A phenylalanine on a helix of the target sits at the heart of this site, with isoleucine, leucine and valine side chains around it and an arginine nearby. The target is a DUF721 domain-containing protein from the Bacteroidota/Chlorobiota group, possibly just one domain of it, and the binder is a nanobody.

Target: MLSGFKSIKEVFENEPKLRGIRSVVKESLAVYDFFIIFPEFKKAVIPQKVEKKRLFLKIENPVWRNELKFKETEIVKKINSHFKTEIIKWIKFIS

Starting nanobody: QVQLVESGGGLVQPGGSLRLSCVDSRSPPYYITRNWYRQAPGKERELVAALLPGGLTIYADSVKGRFTISRDNAKNTVYLQMRDLKPEDTAVYYCNLFDIVTLEDLPWGQGTQVTVSS

Predicted complex (target, then binder):
Amino acid sequence: MLSGFKSIKEVFENEPKLRGIRSVVKESLAVYDFFIIFPEFKKAVIPQKVEKKRLFLKIENPVWRNELKFKETEIVKKINSHFKTEIIKWIKFIS
Amino acid sequence: QVQLVESGGGLVQPGGSLRLSCVDSRSPPYYITRNWYRQAPGKERELVAALLPGGLTIYADSVKGRFTISRDNAKNTVYLQMRDLKPEDTAVYYCNLFDIVTLEDLPWGQGTQVTVSS
């Protein structure tokens, strides 16, 4: 029962069940917004999923994969900045 | 940019019904909730109903069982079906979108007046 709240913001701040829903939504958005954040990666990188704050990126070209591994911190920062909160901490680079 | 257009308000007798509509002229992002608030004269704006992703609904205790929030995805329209209206439901009703990632409200509409009076 979510009675007594003046705003939907209060509901999300005070209801533990809804914090879980928010977390799942945030993780999905890293995949959906990936090419909004990085339009330059459209032909090289396939975002697959987020799991436990780890974004899985499929990169078949090994030169690209190695270069982007070197830039992991920058990529994580840009994603989290786009959403104005920490939604991922790490990237898993796969082939 | 999201633009919200509320409609369907009016004068109604106690026990009557109204259906409020809110048209989003652009499809909102997946990560928002769709909400109805109301503000009576001299009172703070308060949450009346919310529709969350996945279909979960939230209602204020004062309207539970009388009001129903729903959405027609094909028309980009959110509804608030109000039944068994009471004088205390008199207020300006606002449609609102809320970004659950940033915890921020999108810009508010102008609202639609509902007056319940004999």

All structures are computed, and outcomes reflect predictions about the interface, with no affinity measured. Numbering is sequential along each chain and follows no antibody scheme.

At the start, the binder's CDR loops cover target Phe12 and the helical surface from Ile8 to Leu29, while its framework meets the target's N-terminal loop. Each trial swaps binder residues in the working design, the best so far, and is compared with it.

Trial 1 combines p.Phe98Leu, p.Ile100Leu and p.Thr102Arg in CDR3. Phe98 lies against target Ile8, Lys9 and Phe12, Ile100 against Phe12 and Val25, and Thr102 grazes Phe83. The modelled interface is essentially unchanged, and the swaps are dropped. Leu100 keeps the isoleucine's contacts, Leu98 loses target Phe12, and Arg102 hydrogen-bonds to the backbone of target Phe83, so gains and losses may cancel.

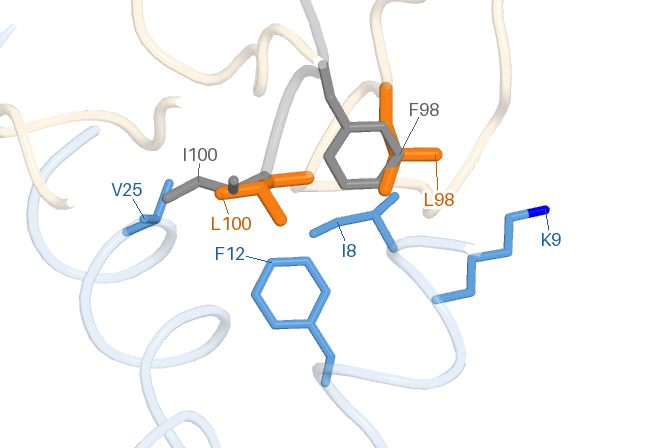
The swaps p.Ile100Leu and p.Phe98Leu beside target Ile8, Lys9, Phe12 and Val25, with old side chains gray, new ones orange and target residues blue. The close-ups each come from a single predicted structure, whose polar contacts are dashed; the text goes by what most predictions agree on, which may be fewer bonds.

Trial 2 pairs p.Leu52Tyr in CDR2 with p.Leu103Ile in CDR3. Leu52 rests on target Phe12 and Leu18, and Leu103 on Arg22. The modelled interface deteriorates. No reliable binding pose emerges, and this trial alone cannot say which swap is responsible.

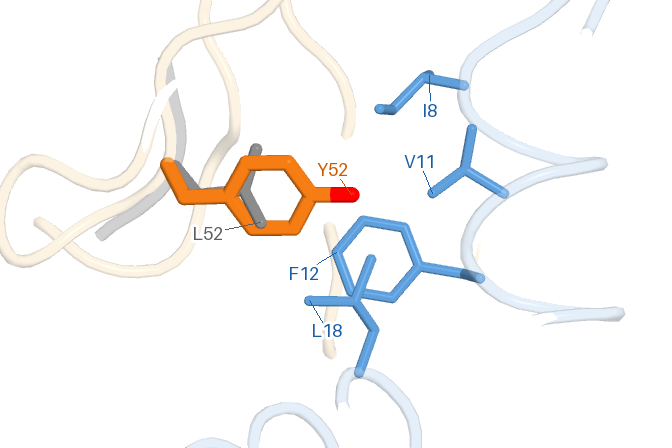
The swap p.Leu52Tyr, laid onto the earlier pose, near target Ile8, Val11, Phe12 and Leu18.

Trial 3 makes p.Leu52Tyr by itself, again replacing the leucine on target Phe12 and Leu18. The modelled interface deteriorates here too, with no dependable pose. Tyrosine alone is therefore enough, probably because its long ring and polar hydroxyl fit poorly in a hydrophobic spot that accommodates leucine.

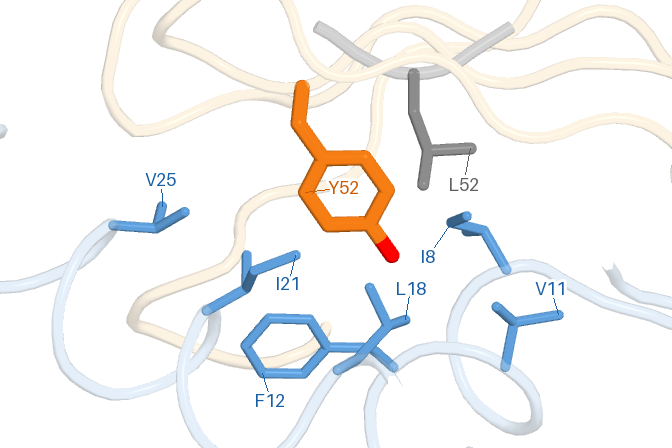
The swap p.Leu52Tyr among target Ile8, Val11, Phe12, Leu18, Ile21 and Val25.

Trial 4 brings p.Ile58Leu in CDR2 together with p.Phe98Asn. Ile58 touches target Leu2, and Phe98 covers Ile8, Lys9 and Phe12. The modelled interface improves, and both swaps enter the working design. Leu58 reaches target Met1, Leu2 and Leu18, and binder Tyr59 gains a backbone hydrogen bond with Leu2, whereas Asn98 retains only Ile8. A closer hold on the target's N-terminus may outweigh the lost ring, though neither swap is tested alone.

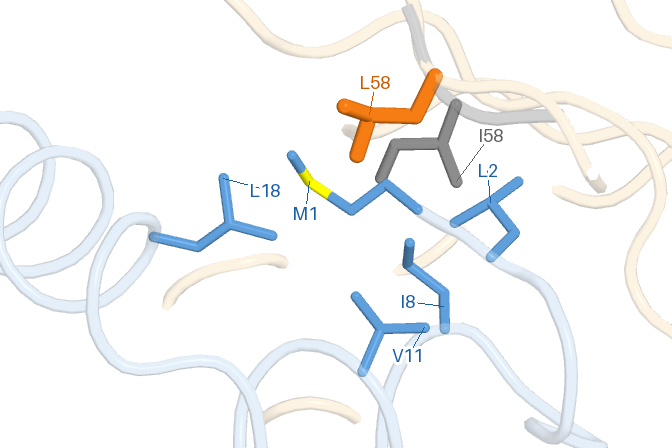
The swap p.Ile58Leu with target Met1, Leu2, Ile8, Val11 and Leu18.

Trial 5 introduces p.Tyr31Asp in CDR1 and p.Asn98Ser. Tyr31 started out against target Val25 and Leu29, and Asn98 contacts Ile8. The modelled interface deteriorates. Asp31 touches only target Leu29, Ser98 hardly reaches Ile8, and binder Thr33 and Asn35 also lose Ile8. The shorter polar side chains probably leave this hydrophobic surface poorly covered.

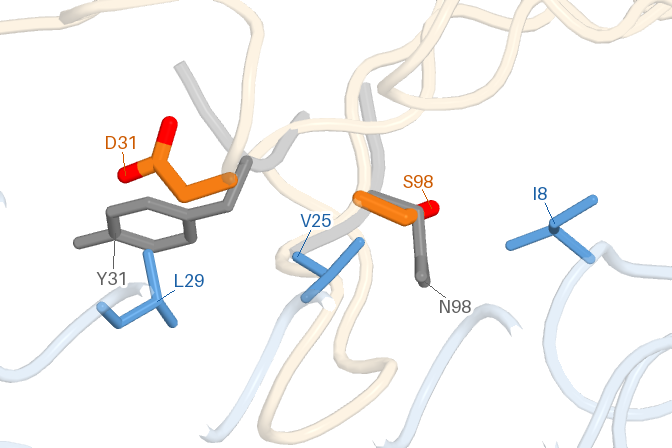
The swaps p.Tyr31Asp and p.Asn98Ser with target Ile8, Val25 and Leu29.

In trial 6 the swaps are p.Leu56Ile in CDR2 and p.Leu103Met. Leu56 skims target Leu18 and Ile21, while Leu103 now lies along Lys9, Phe12, Glu13 and Arg22. The modelled interface holds about level, and neither is kept. Ile56 settles on target Ile21, and Met103 keeps the leucine's partners except Glu13, as might be expected of exchanges between similar nonpolar residues.

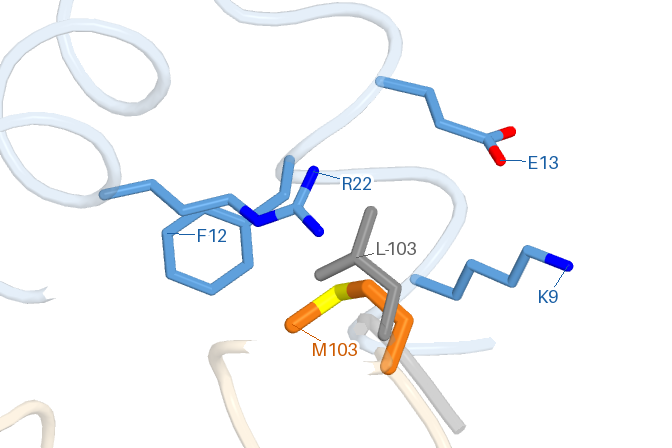
The swap p.Leu103Met beside target Lys9, Phe12, Glu13 and Arg22.

Trial 7 applies p.Leu56Phe and p.Val101Asp. Leu56 only brushes target Leu18 and Ile21, while Val101 in CDR3 contacts Lys26 and Leu29 and hydrogen-bonds to Arg22 through its backbone. The modelled interface deteriorates, leaving no trustworthy pose. A carboxylate beside target Leu29 could be costly despite the basic residues nearby, or the ring at 56 could be too bulky.

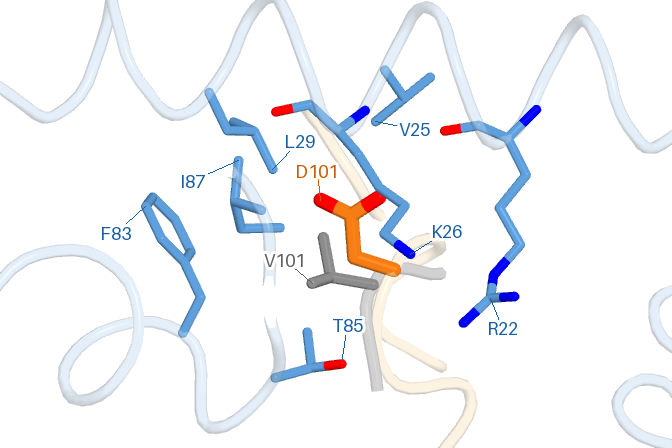
The swap p.Val101Asp, laid onto the earlier pose, with target Arg22, Val25, Lys26, Leu29, Phe83, Thr85 and Ile87.

Trial 8 is the single swap p.Tyr30Trp in CDR1, where the tyrosine makes only glancing contact with target Tyr32. The modelled interface improves greatly, and the swap is carried forward. Trp30 spreads over target Val25, Ser28, Leu29 and Tyr32 and hydrogen-bonds to Asp33, while binder Tyr31 gains target Phe83. The indole seems well suited here, offering a broad face to the helix and an NH to the acidic side chain.

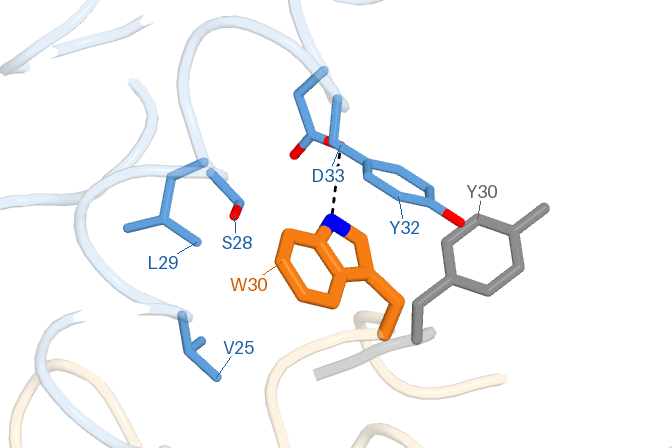
The swap p.Tyr30Trp with target Val25, Ser28, Leu29, Tyr32 and Asp33.

Trial 9 takes p.Leu56Ile alone, at the leucine that skims target Leu18 and Ile21. There is no appreciable change in the modelled interface, so leucine stays. Ile56 gains target Ile21 as binder Leu52 loses it, apparently just handing the contact from one residue to another.

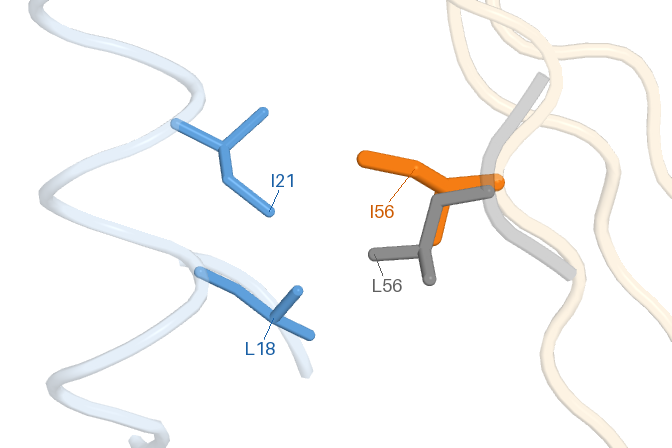
The swap p.Leu56Ile near target Leu18 and Ile21.

Trial 10 joins p.Tyr31Ser, p.Tyr59Trp and p.Thr102Glu. Tyr31 rests on target Leu29 and Phe83, Tyr59 in CDR2 forms backbone hydrogen bonds with Met1 and Leu2, and Thr102 grazes Arg22. The modelled interface deteriorates sharply, and no credible pose is found. Losing the ring at 31 would fit trial 5, but either other swap could contribute.

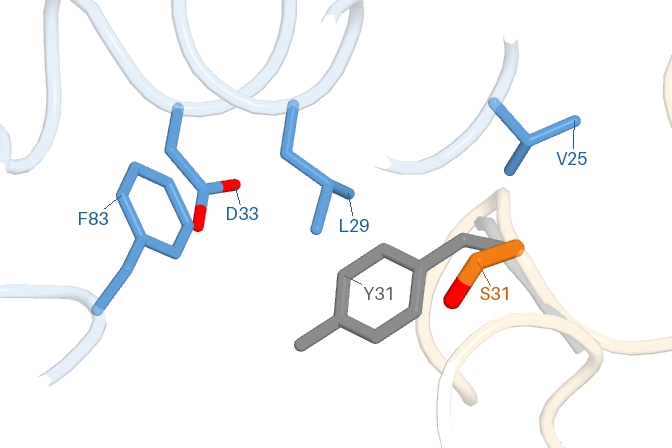
The swap p.Tyr31Ser with target Val25, Leu29, Asp33 and Phe83.

Trial 11 enlarges two side chains through p.Thr33Leu in CDR1 and p.Val101Phe. Thr33 touches target Phe12, and Val101 touches Leu29 while its backbone bonds to Arg22. The modelled interface deteriorates markedly. Yet Leu33 keeps target Phe12, and Phe101 keeps the valine's contacts and adds Lys26, Thr85 and Ile87. The contacts do not explain the result, and a wider footprint is evidently no guarantee of a better prediction.

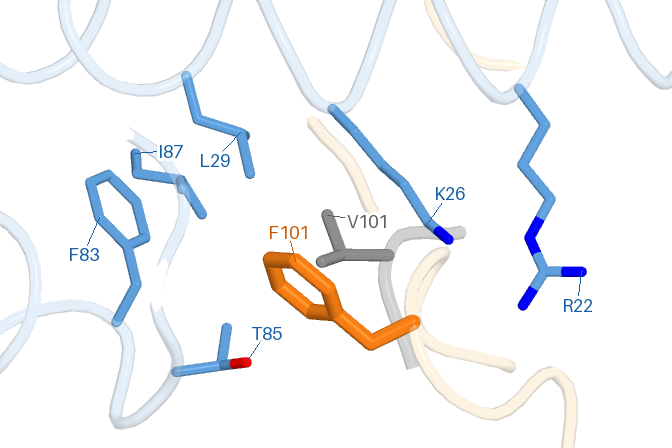
The swap p.Val101Phe among target Arg22, Lys26, Leu29, Phe83, Thr85 and Ile87.

Trial 12 comprises p.Trp30Leu, p.Leu56Arg and p.Thr102Tyr. Trp30 spans the target helix from Val25 to Asp33, whereas Leu56 only brushes Leu18 and Ile21, and Thr102 grazes Arg22. A large deterioration of the modelled interface follows. Leu30 makes no stable contact, Arg56 scarcely meets target Lys17 and Leu18, and Tyr102 finds Phe83. Removal of the indole is the likeliest cause, although it is not isolated.

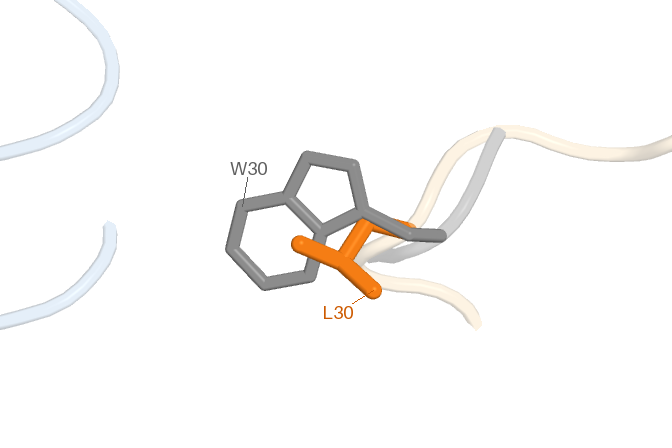
The swap p.Trp30Leu, with the old binder laid onto the new pose and no target residue near enough to draw.

Trial 13 makes only p.Thr33Ser, taking a methyl group from the residue that touches target Phe12. The modelled interface stays much the same, and threonine remains. Ser33 is in marginal contact with target Ile8 and Phe12, suggesting that the methyl contributes little.

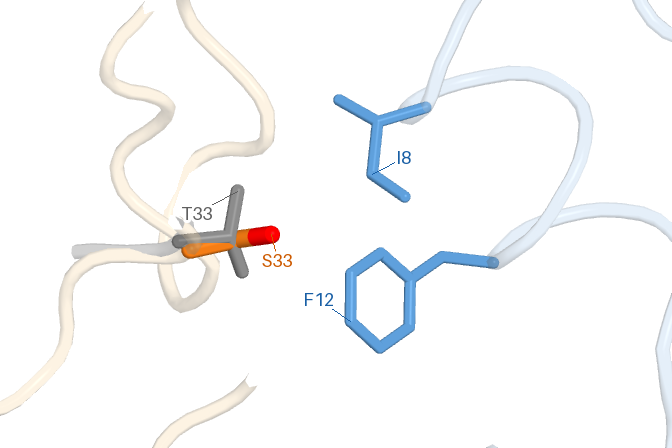
The swap p.Thr33Ser beside target Ile8 and Phe12.

Trial 14 couples p.Trp30Phe with p.Ala50Ile in CDR2. Trp30 covers target Val25, Ser28, Leu29 and Tyr32 and bonds to Asp33, while Ala50 lies just within reach of Leu2 and Ile8. The modelled interface deteriorates substantially. Phe30, smaller and without an NH, keeps only target Leu29. Ile50 contacts target Leu2, Ile8 and Val11, but binder Tyr37 loses Ser7 and its hydrogen bond to the Ile8 backbone. Lost coverage at 30 and crowding at 50 are both plausible causes.

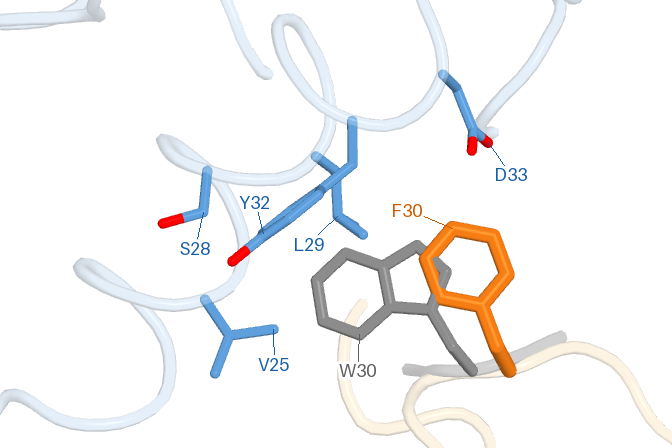
The swap p.Trp30Phe with target Val25, Ser28, Leu29, Tyr32 and Asp33.

Trial 15 groups p.Leu52Ala, p.Thr102Pro and p.Leu103Val. Leu52 sits on target Phe12 and Ile21, Thr102 grazes Arg22, and Leu103 lies on Lys9, Phe12 and Arg22. The modelled interface deteriorates severely, without a convincing pose. Shortening both leucines may uncover target Phe12, and proline may distort CDR3 next to its backbone bonds with Arg22.

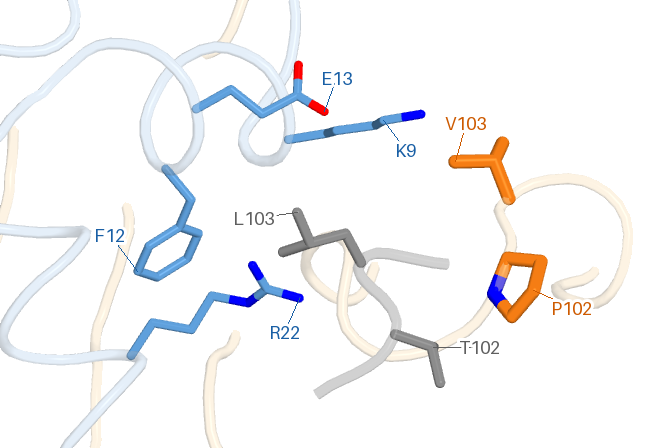
The swaps p.Leu103Val and p.Thr102Pro, laid onto the earlier pose, with target Lys9, Phe12, Glu13 and Arg22.

Trial 16 consists of p.Tyr31Arg and p.Ala50Gly. Tyr31 contacts target Leu29 and Phe83, and Ala50 sits at the edge of Leu2 and Ile8. The modelled interface deteriorates by a wide margin. Arg31 keeps target Leu29 and forms a salt bridge with Asp33, but binder Trp30 loses both Ser28 and its own bond to Asp33. Arginine may be competing with the indole, while Gly50, which has no consistent contact, may loosen its strand.

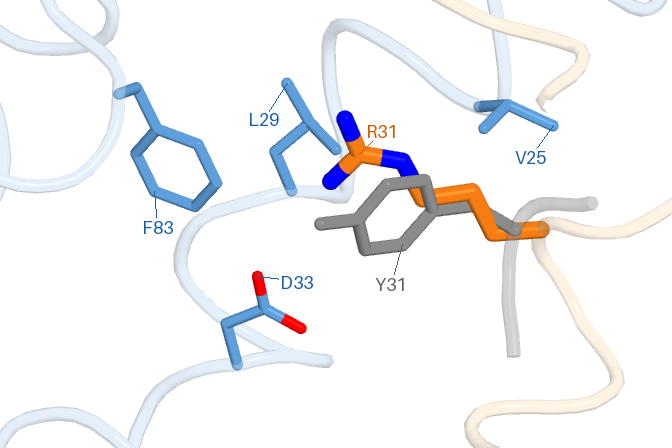
The swap p.Tyr31Arg near target Val25, Leu29, Asp33 and Phe83.

Trial 17 combines p.Thr33Ser, p.Asn98Phe and p.Leu106Gly. Thr33 touches target Phe12, Asn98 touches Ile8, and Leu106 in CDR3 has no persistent target contact. The modelled interface improves, and all three are adopted. Phe98 again covers target Ile8, Lys9 and Phe12, although binder Leu103 gives up the latter two. Ser33 makes only faint contact and was neutral alone, and Gly106 stays clear of the target. The restored ring is thus a plausible source of the gain, but an indirect effect of glycine cannot be excluded.

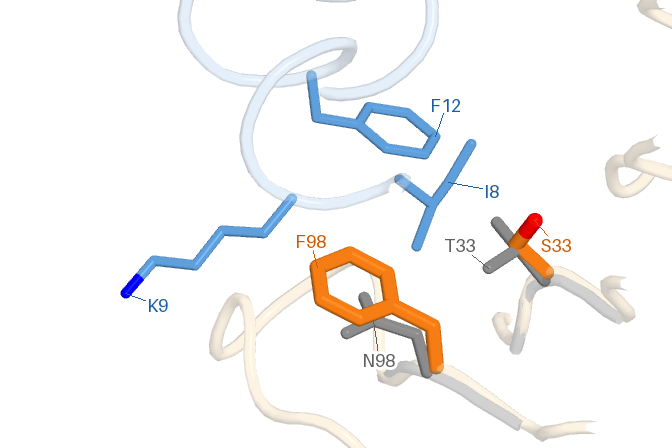
The swaps p.Asn98Phe and p.Thr33Ser with target Ile8, Lys9 and Phe12.

This design is the best overall, with a confidently predicted interface that is greatly improved over the start. Its net changes are p.Tyr30Trp, p.Thr33Ser, p.Ile58Leu and p.Leu106Gly.

Final nanobody: QVQLVESGGGLVQPGGSLRLSCVDSRSPPWYISRNWYRQAPGKERELVAALLPGGLTLYADSVKGRFTISRDNAKNTVYLQMRDLKPEDTAVYYCNLFDIVTLEDGPWGQGTQVTVSS

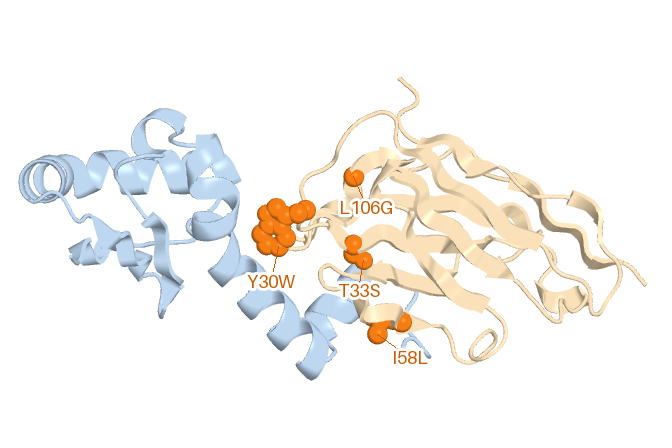
The final complex, with the target pale blue, the binder pale orange and side chains that differ from the start as orange spheres.

Against this target, the predictions favor broad hydrophobic coverage with a few well-placed hydrogen bonds. The clearest preference is tryptophan at binder position 30, lying across target Val25 to Tyr32 and bonding to Asp33, with Tyr31 alongside on target Leu29 and Phe83. Around target Phe12 they favor leucine at 52, an aliphatic residue at 100 and probably phenylalanine at 98. Binder Leu58 and Leu47 cover target Leu2, binder Tyr37 bonds to the backbone of target Ile8, and the backbone of positions 100 and 101 holds target Arg22. Conservative swaps are tolerated at 33, 56 and 103.

The predictions argue against tyrosine at 52 and, on evidence from combined swaps, against smaller residues at 30, charged or small polar residues at 31, and departures from alanine at 50 or valine at 101. They give no support to adding a salt bridge or extra bulk at the cost of established contacts.